The target was a flavin reductase family protein from Actinomadura fibrosa.

Target sequence: MTAAAFPRVTGAELRRVAAAFATGVCVVTAQDAALGPHGMTVNAFTTLSLDPPTVLLCLNRASTTRGVLAGAPYFAVNVLRAGQAPLARRFATRSNGKFDGIGWHRTARDVPVLDGALALLECEPAESFDVHTHSVLVGNVLSAAVDEGSPLLFHRGRMIGEAGAAR

Starting minibinder sequence: MSIEELVIEVLKLGERIKNNEDADEELIDALGEAMFRLAYKLAEEDGMDYAKKRLKEKIEEYGITEEELKDMIELIEEFYEFFLNFYR

All structures and changes in binding were predicted by computation, and none was confirmed experimentally.

The first variant combined Phe86→Tyr and Tyr87→Glu in the binder's C-terminal tail, and its predicted hold was neither tighter nor looser. Position 86 moved from target Asn43 and Phe154 to Met40 and Ser63, while position 87 left target Arg15 for Phe154, possibly compensating. The starting design remained the template for further swaps.

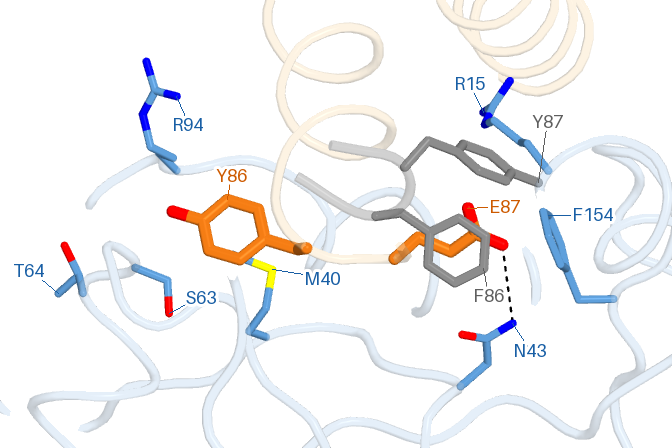
Phe86→Tyr and Tyr87→Glu near target Met40 and Phe154, with old side chains gray, new ones orange and target residues blue. In every panel, a dashed line is a polar contact in that particular model; the description keeps to bonds found in a majority of the models.

A binder carrying Tyr40→Arg in helix 2 and Arg88→Glu in the tail was predicted to underperform the template. Tyr40 had rested against target Phe154, Arg156 and Gly157. Arginine kept only Gly157 of these and lay against target Arg15, probably an unfavorable pairing of positive charges. Glu88 also lacked the earlier backbone hydrogen bond to target Thr133.

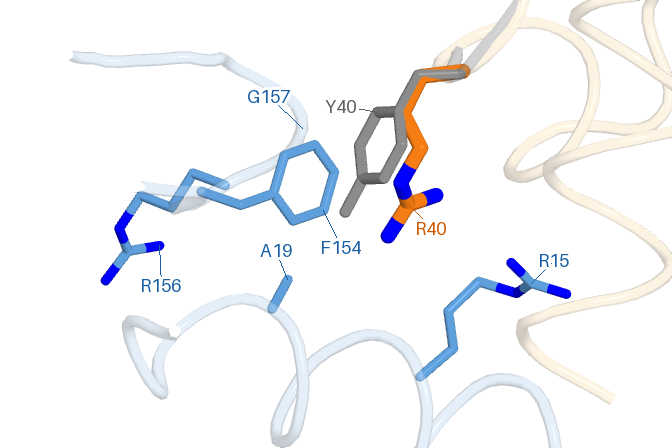
Tyr40→Arg beside target Arg15, Phe154 and Gly157.

With Phe36→Met and Arg37→Leu in helix 2, computed affinity was on par with the template. Methionine preserved the ring's contacts with target Arg89 and Met159. Leucine replaced a like-charge approach to target Arg158 with packing there and on Gly157, and binder Asp29 gained a salt bridge to target Arg89. The contacts did not explain the lack of benefit.

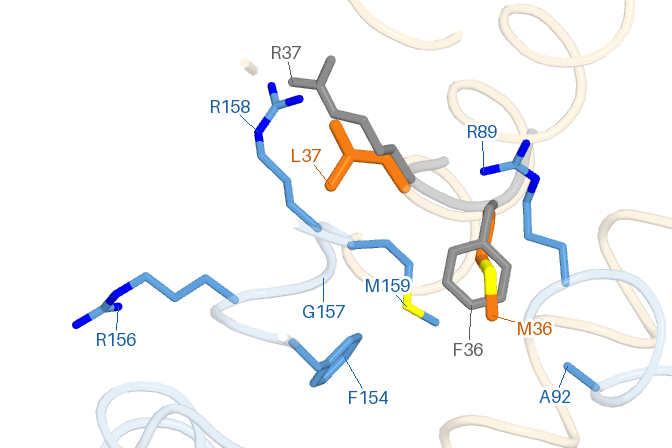
Phe36→Met and Arg37→Leu with target Arg89, Arg158 and Met159.

The helix 2 swaps Glu33→Asp and Tyr40→Trp tightened the predicted hold. The shorter Asp33 lost a salt bridge to target Arg89, whereas Trp40 retained target Phe154, Arg156 and Gly157 and also reached Ala19. The larger ring plausibly covered this patch better, although neither swap was tested alone. This variant became the template.

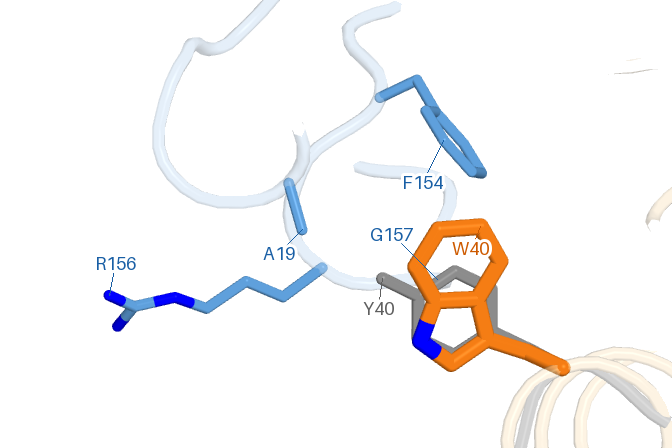
Tyr40→Trp among target Ala19, Phe154, Arg156 and Gly157.

A variant bearing Asp29→Asn, Ala43→Val and Glu44→Gln in helix 2, plus Arg88→His in the tail, matched the template in modelled binding. Val43 and Gln44 leaned on target Arg15, and His88 exchanged a backbone hydrogen bond to target Asn60 for contact with Ala44 and His134. Binder Trp40 and Phe86 both lost target Phe154, perhaps cancelling any gain. The swaps were not kept.

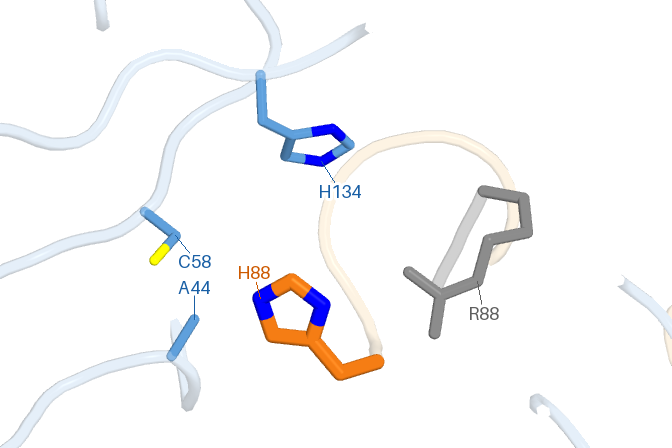
Arg88→His near target Ala44, Cys58 and His134.

With Glu74→Asp and Glu81→Asp in helix 4 and Tyr87→Pro and Arg88→Asn in the tail, affinity improved in silico. Asp74 made no stable contact, but Asp81 formed a salt bridge with target Arg94, which glutamate had only grazed. Pro87, replacing a loosely placed tyrosine, met target His134 through packing and a backbone hydrogen bond. Asn88 gave up target Asn60, settled against Met40 and Val42, and paired backbone to backbone with target Asn43 and Ala44. Proline restricts backbone motion and may have helped seat the tail, though no swap was isolated. All four were carried into the template.

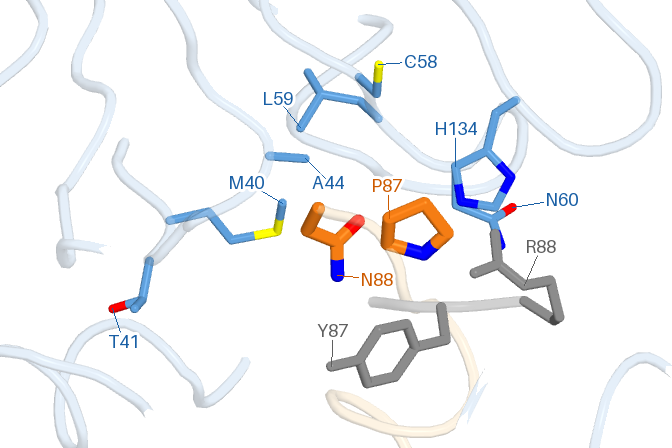
Arg88→Asn and Tyr87→Pro with target Met40, Ala44, Asn60 and His134.

Combining Asp29→Tyr, Gly32→Asp and Arg37→Gln in helix 2 with Phe86→Tyr in the tail loosened the predicted hold. Position 29 lost its backbone hydrogen bond to target Arg89, and position 86 left target Phe154 for Arg15. These losses may have outweighed new contacts from binder Asp32 and Asp33 to target Arg89 and a hydrogen bond from Gln37 to target Arg158.

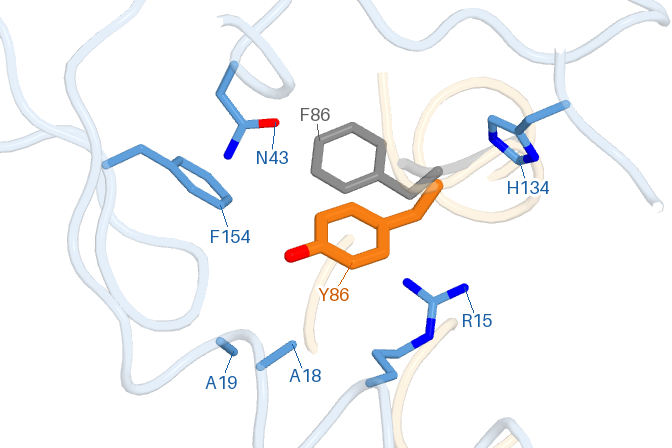
Phe86→Tyr near target Arg15 and Phe154.

The binder with Phe83→Asn in helix 4 and Asn88→Ile in the tail fell far short of the template in predicted binding. The small, polar Asn83 no longer reached target Phe154. Ile88 lay against target Ala18, without the backbone pairing to Asn43 and Ala44, and binder Pro87 lost target His134. Aromatic packing and tail anchoring thus appeared to suffer together.

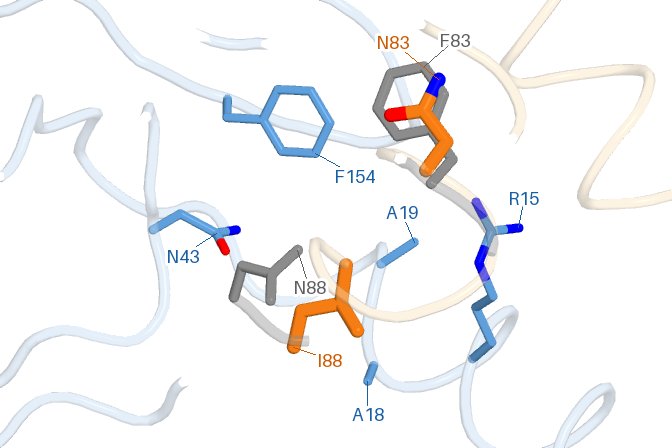
Asn88→Ile and Phe83→Asn with target Ala18, Asn43 and Phe154.

For Glu44→Phe in helix 2 with Glu78→Val, Phe82→Met and Phe83→Leu in helix 4, computed affinity declined sharply. No reliable bound arrangement emerged, so the new contacts were unknown. In the template, Glu78 hydrogen-bonded to the backbone of target Arg94, Phe82 covered target Thr41 and Ala92, and Phe83 met target Phe154. Hydrophobic character alone was apparently no substitute.

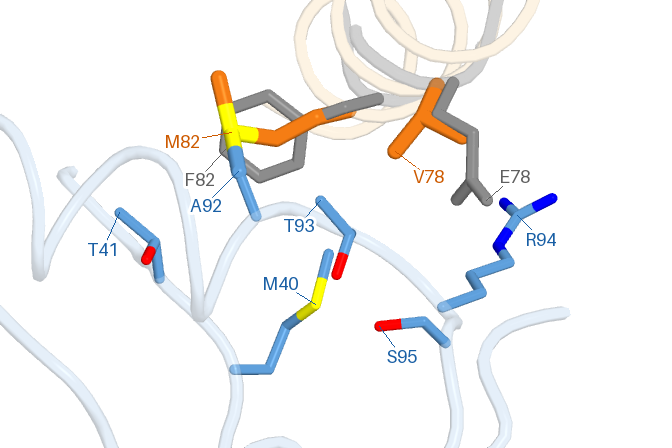
Phe82→Met and Glu78→Val with target Thr41, Ala92 and Arg94.

Phe36→Trp, Arg37→Gln and Trp40→Gln in helix 2, together with Phe82→Ile in helix 4, left the expected hold much looser. The binder could not be placed with confidence. Three interface rings had changed at once, including Trp40 on the patch around target Phe154, so disrupted packing was a likely cause, with no single swap identifiable as responsible.

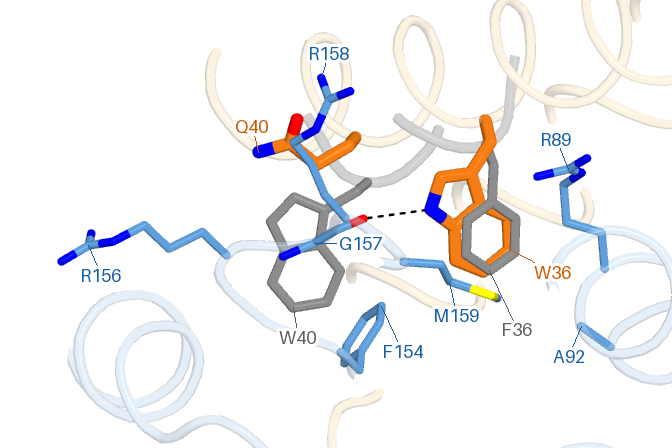
Phe36→Trp and Trp40→Gln with target Arg89, Phe154 and Met159.

A variant with Glu78→Ile in helix 4 and Phe86→Leu in the tail underperformed the template in modelled binding. Ile78 still touched target Thr93, but its nonpolar side chain could not hydrogen-bond to the target's Arg94 backbone, and binder Asp81 lost its salt bridge. Leu86 no longer contacted target Phe154. Either site could have accounted for the decline.

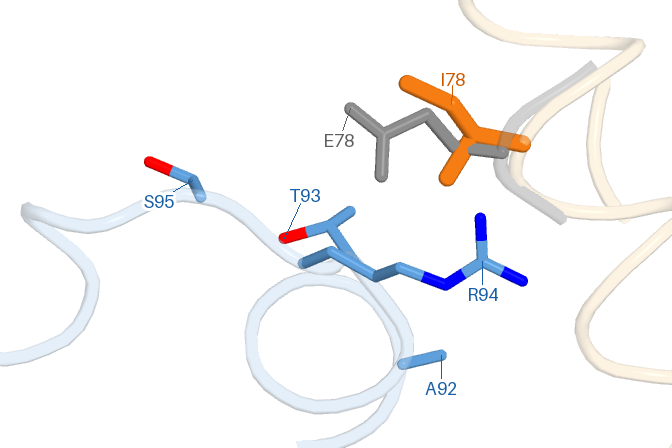
Glu78→Ile beside target Thr93 and Arg94.

With Asp29→Asn, Gly32→Ala and Glu44→Gln in helix 2 and Leu84→Tyr in helix 4, predicted affinity declined. Asn29 lost the backbone hydrogen bond to target Arg89, although Ala32 now touched that residue. Gln44 met target Arg15, while position 84 stayed peripheral. Indirect effects may have mattered, since binder Trp40 and Phe86 lost target Phe154 and Pro87 lost its bond to target His134.

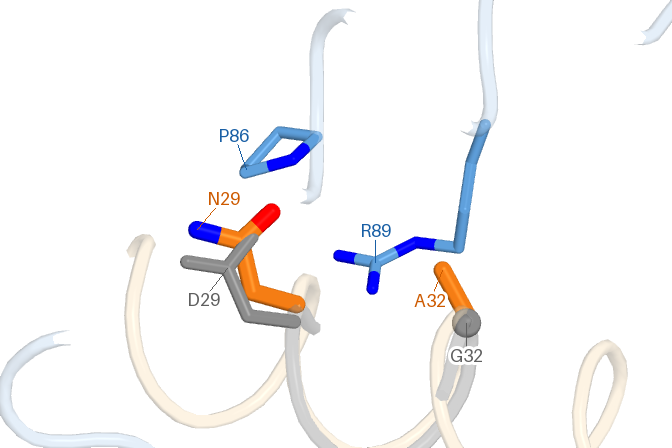
Asp29→Asn and Gly32→Ala beside target Pro86 and Arg89.

The helix 2 pair Asp29→Leu and Phe36→Leu greatly loosened the predicted hold. The modelled complex was too uncertain to interpret. Asp29 had made a backbone hydrogen bond to target Arg89, and Phe36 had lain against target Arg89 and Met159. Branched leucine may have fitted there less well than phenylalanine or flexible methionine, but the swap at position 29 could also have contributed.

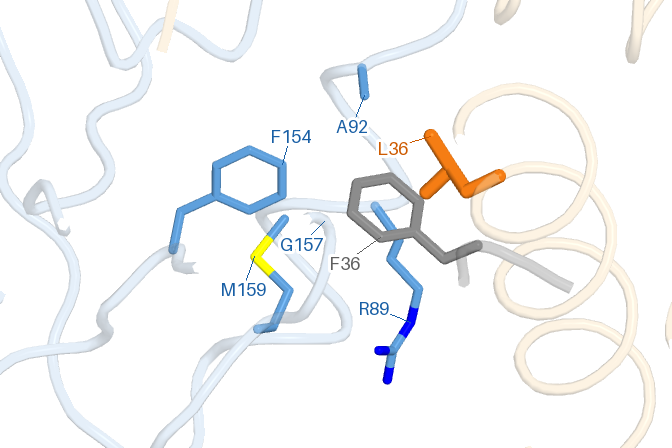
Phe36→Leu with target Arg89, Ala92 and Met159.

A binder carrying Asp29→Gly in helix 2 and Phe83→Gln in helix 4 was predicted to bind less well than the template. Glycine preserved the backbone hydrogen bond to target Arg89. Gln83 lost both the packing against target Phe154 and the backbone bond to target Arg15, making removal of the ring the likelier cause.

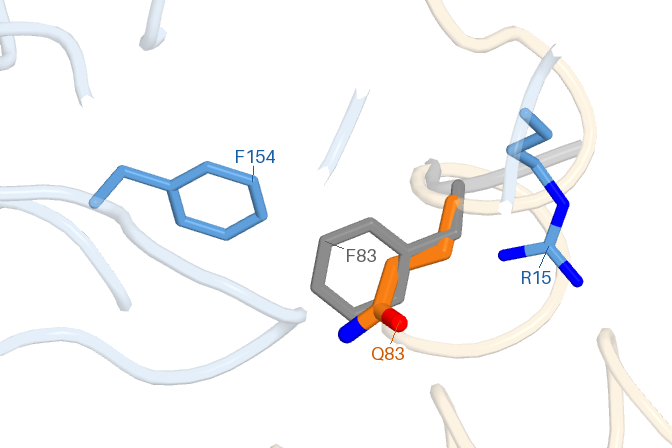
Phe83→Gln near target Arg15 and Phe154.

For Asp33→Asn and Arg37→Leu in helix 2, Phe83→Tyr in helix 4 and Phe86→Gln in the tail, affinity declined in silico. Asn33 gained a hydrogen bond to target Arg89, Leu37 removed the like charge near target Arg158, and Tyr83 retained target Phe154. However, binder Gln86 and Trp40 were both out of contact with that target ring, suggesting a weakened aromatic cluster.

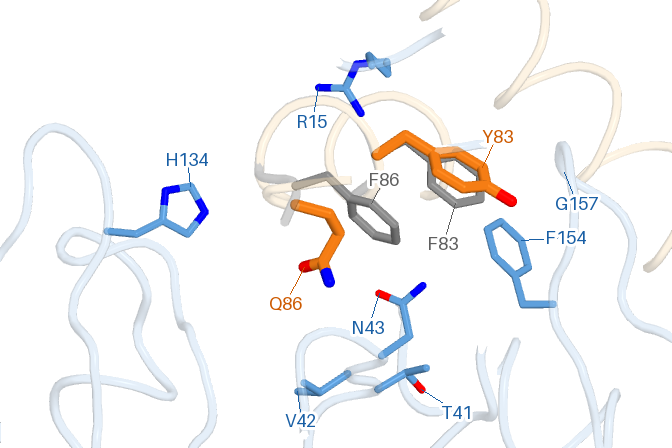
Phe86→Gln and Phe83→Tyr with target Arg15, Asn43 and Phe154.

Pairing Phe36→Met in helix 2 with Phe86→Tyr in the tail loosened the computed hold. Methionine again kept target Arg89 and Met159, but Tyr86 lost target Phe154 and binder Asn88 lost target Met40. Both swaps had appeared in neutral variants of the starting design, so the remodelled tail may have been less tolerant of the added hydroxyl.

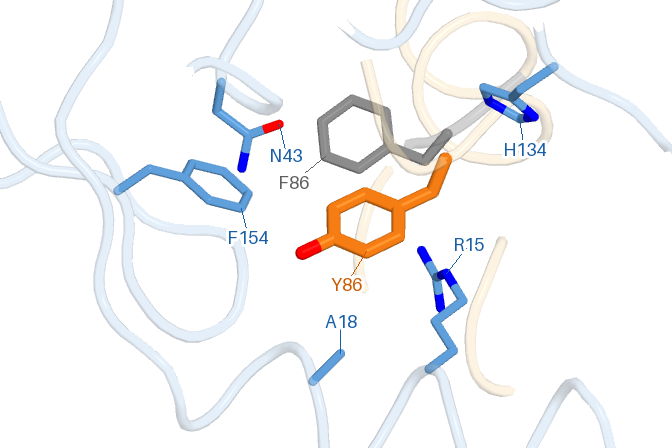
Phe86→Tyr among target Arg15, Asn43, His134 and Phe154.

A variant with Glu44→Asp in helix 2, Glu78→Trp and Phe79→Glu in helix 4 and Asn88→Val in the tail fell far below the template in predicted binding. Asp44 gained a salt bridge to target Arg15, but Trp78 lacked the bond to target Arg94. Glu79 gave up the ring's packing against target Arg89, Ala92 and Thr93, and Val88 only brushed target Asn43, without backbone pairing. The losses probably overwhelmed the new ion pair.

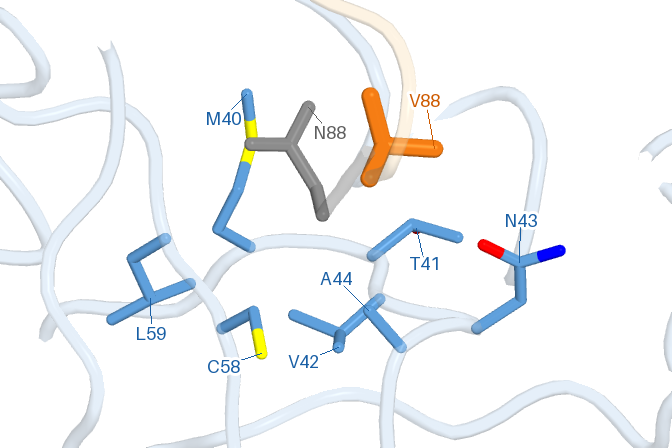
Asn88→Val near target Met40, Val42, Asn43 and Ala44.

The best design overall carried Glu33→Asp, Tyr40→Trp, Glu74→Asp, Glu81→Asp, Tyr87→Pro and Arg88→Asn. It was predicted to bind better than the starting design, through a confidently modelled interface.

Final sequence: MSIEELVIEVLKLGERIKNNEDADEELIDALGDAMFRLAWKLAEEDGMDYAKKRLKEKIEEYGITEEELKDMIDLIEEFYDFFLNFPN

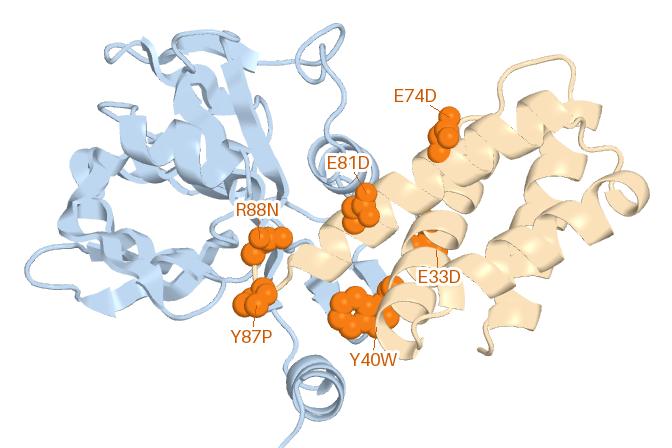
The final complex, with the target pale blue, the binder pale orange and side chains differing from the start as orange spheres.

The predictions favored aromatic packing around target Phe154, supplied by binder Trp40, Phe83 and Phe86, although all the evidence came from combined swaps. Binder Phe36, Phe79 and Phe82 extended the packing across target Met159, Arg89, Ala92 and Thr41, and methionine could keep the contacts at position 36. Acidic side chains were favored at binder positions 78 and 81, facing target Arg94, as was a Pro87–Asn88 tail with backbone bonds to target His134, Asn43 and Ala44. The predictions disfavored variants that put polar or branched aliphatic residues in place of the interface rings, a positive charge at position 40, or isoleucine or valine at position 88. Extra contacts with target Arg15 or Arg89 did not yield a better predicted binder when the aromatic cluster or the tail was disturbed.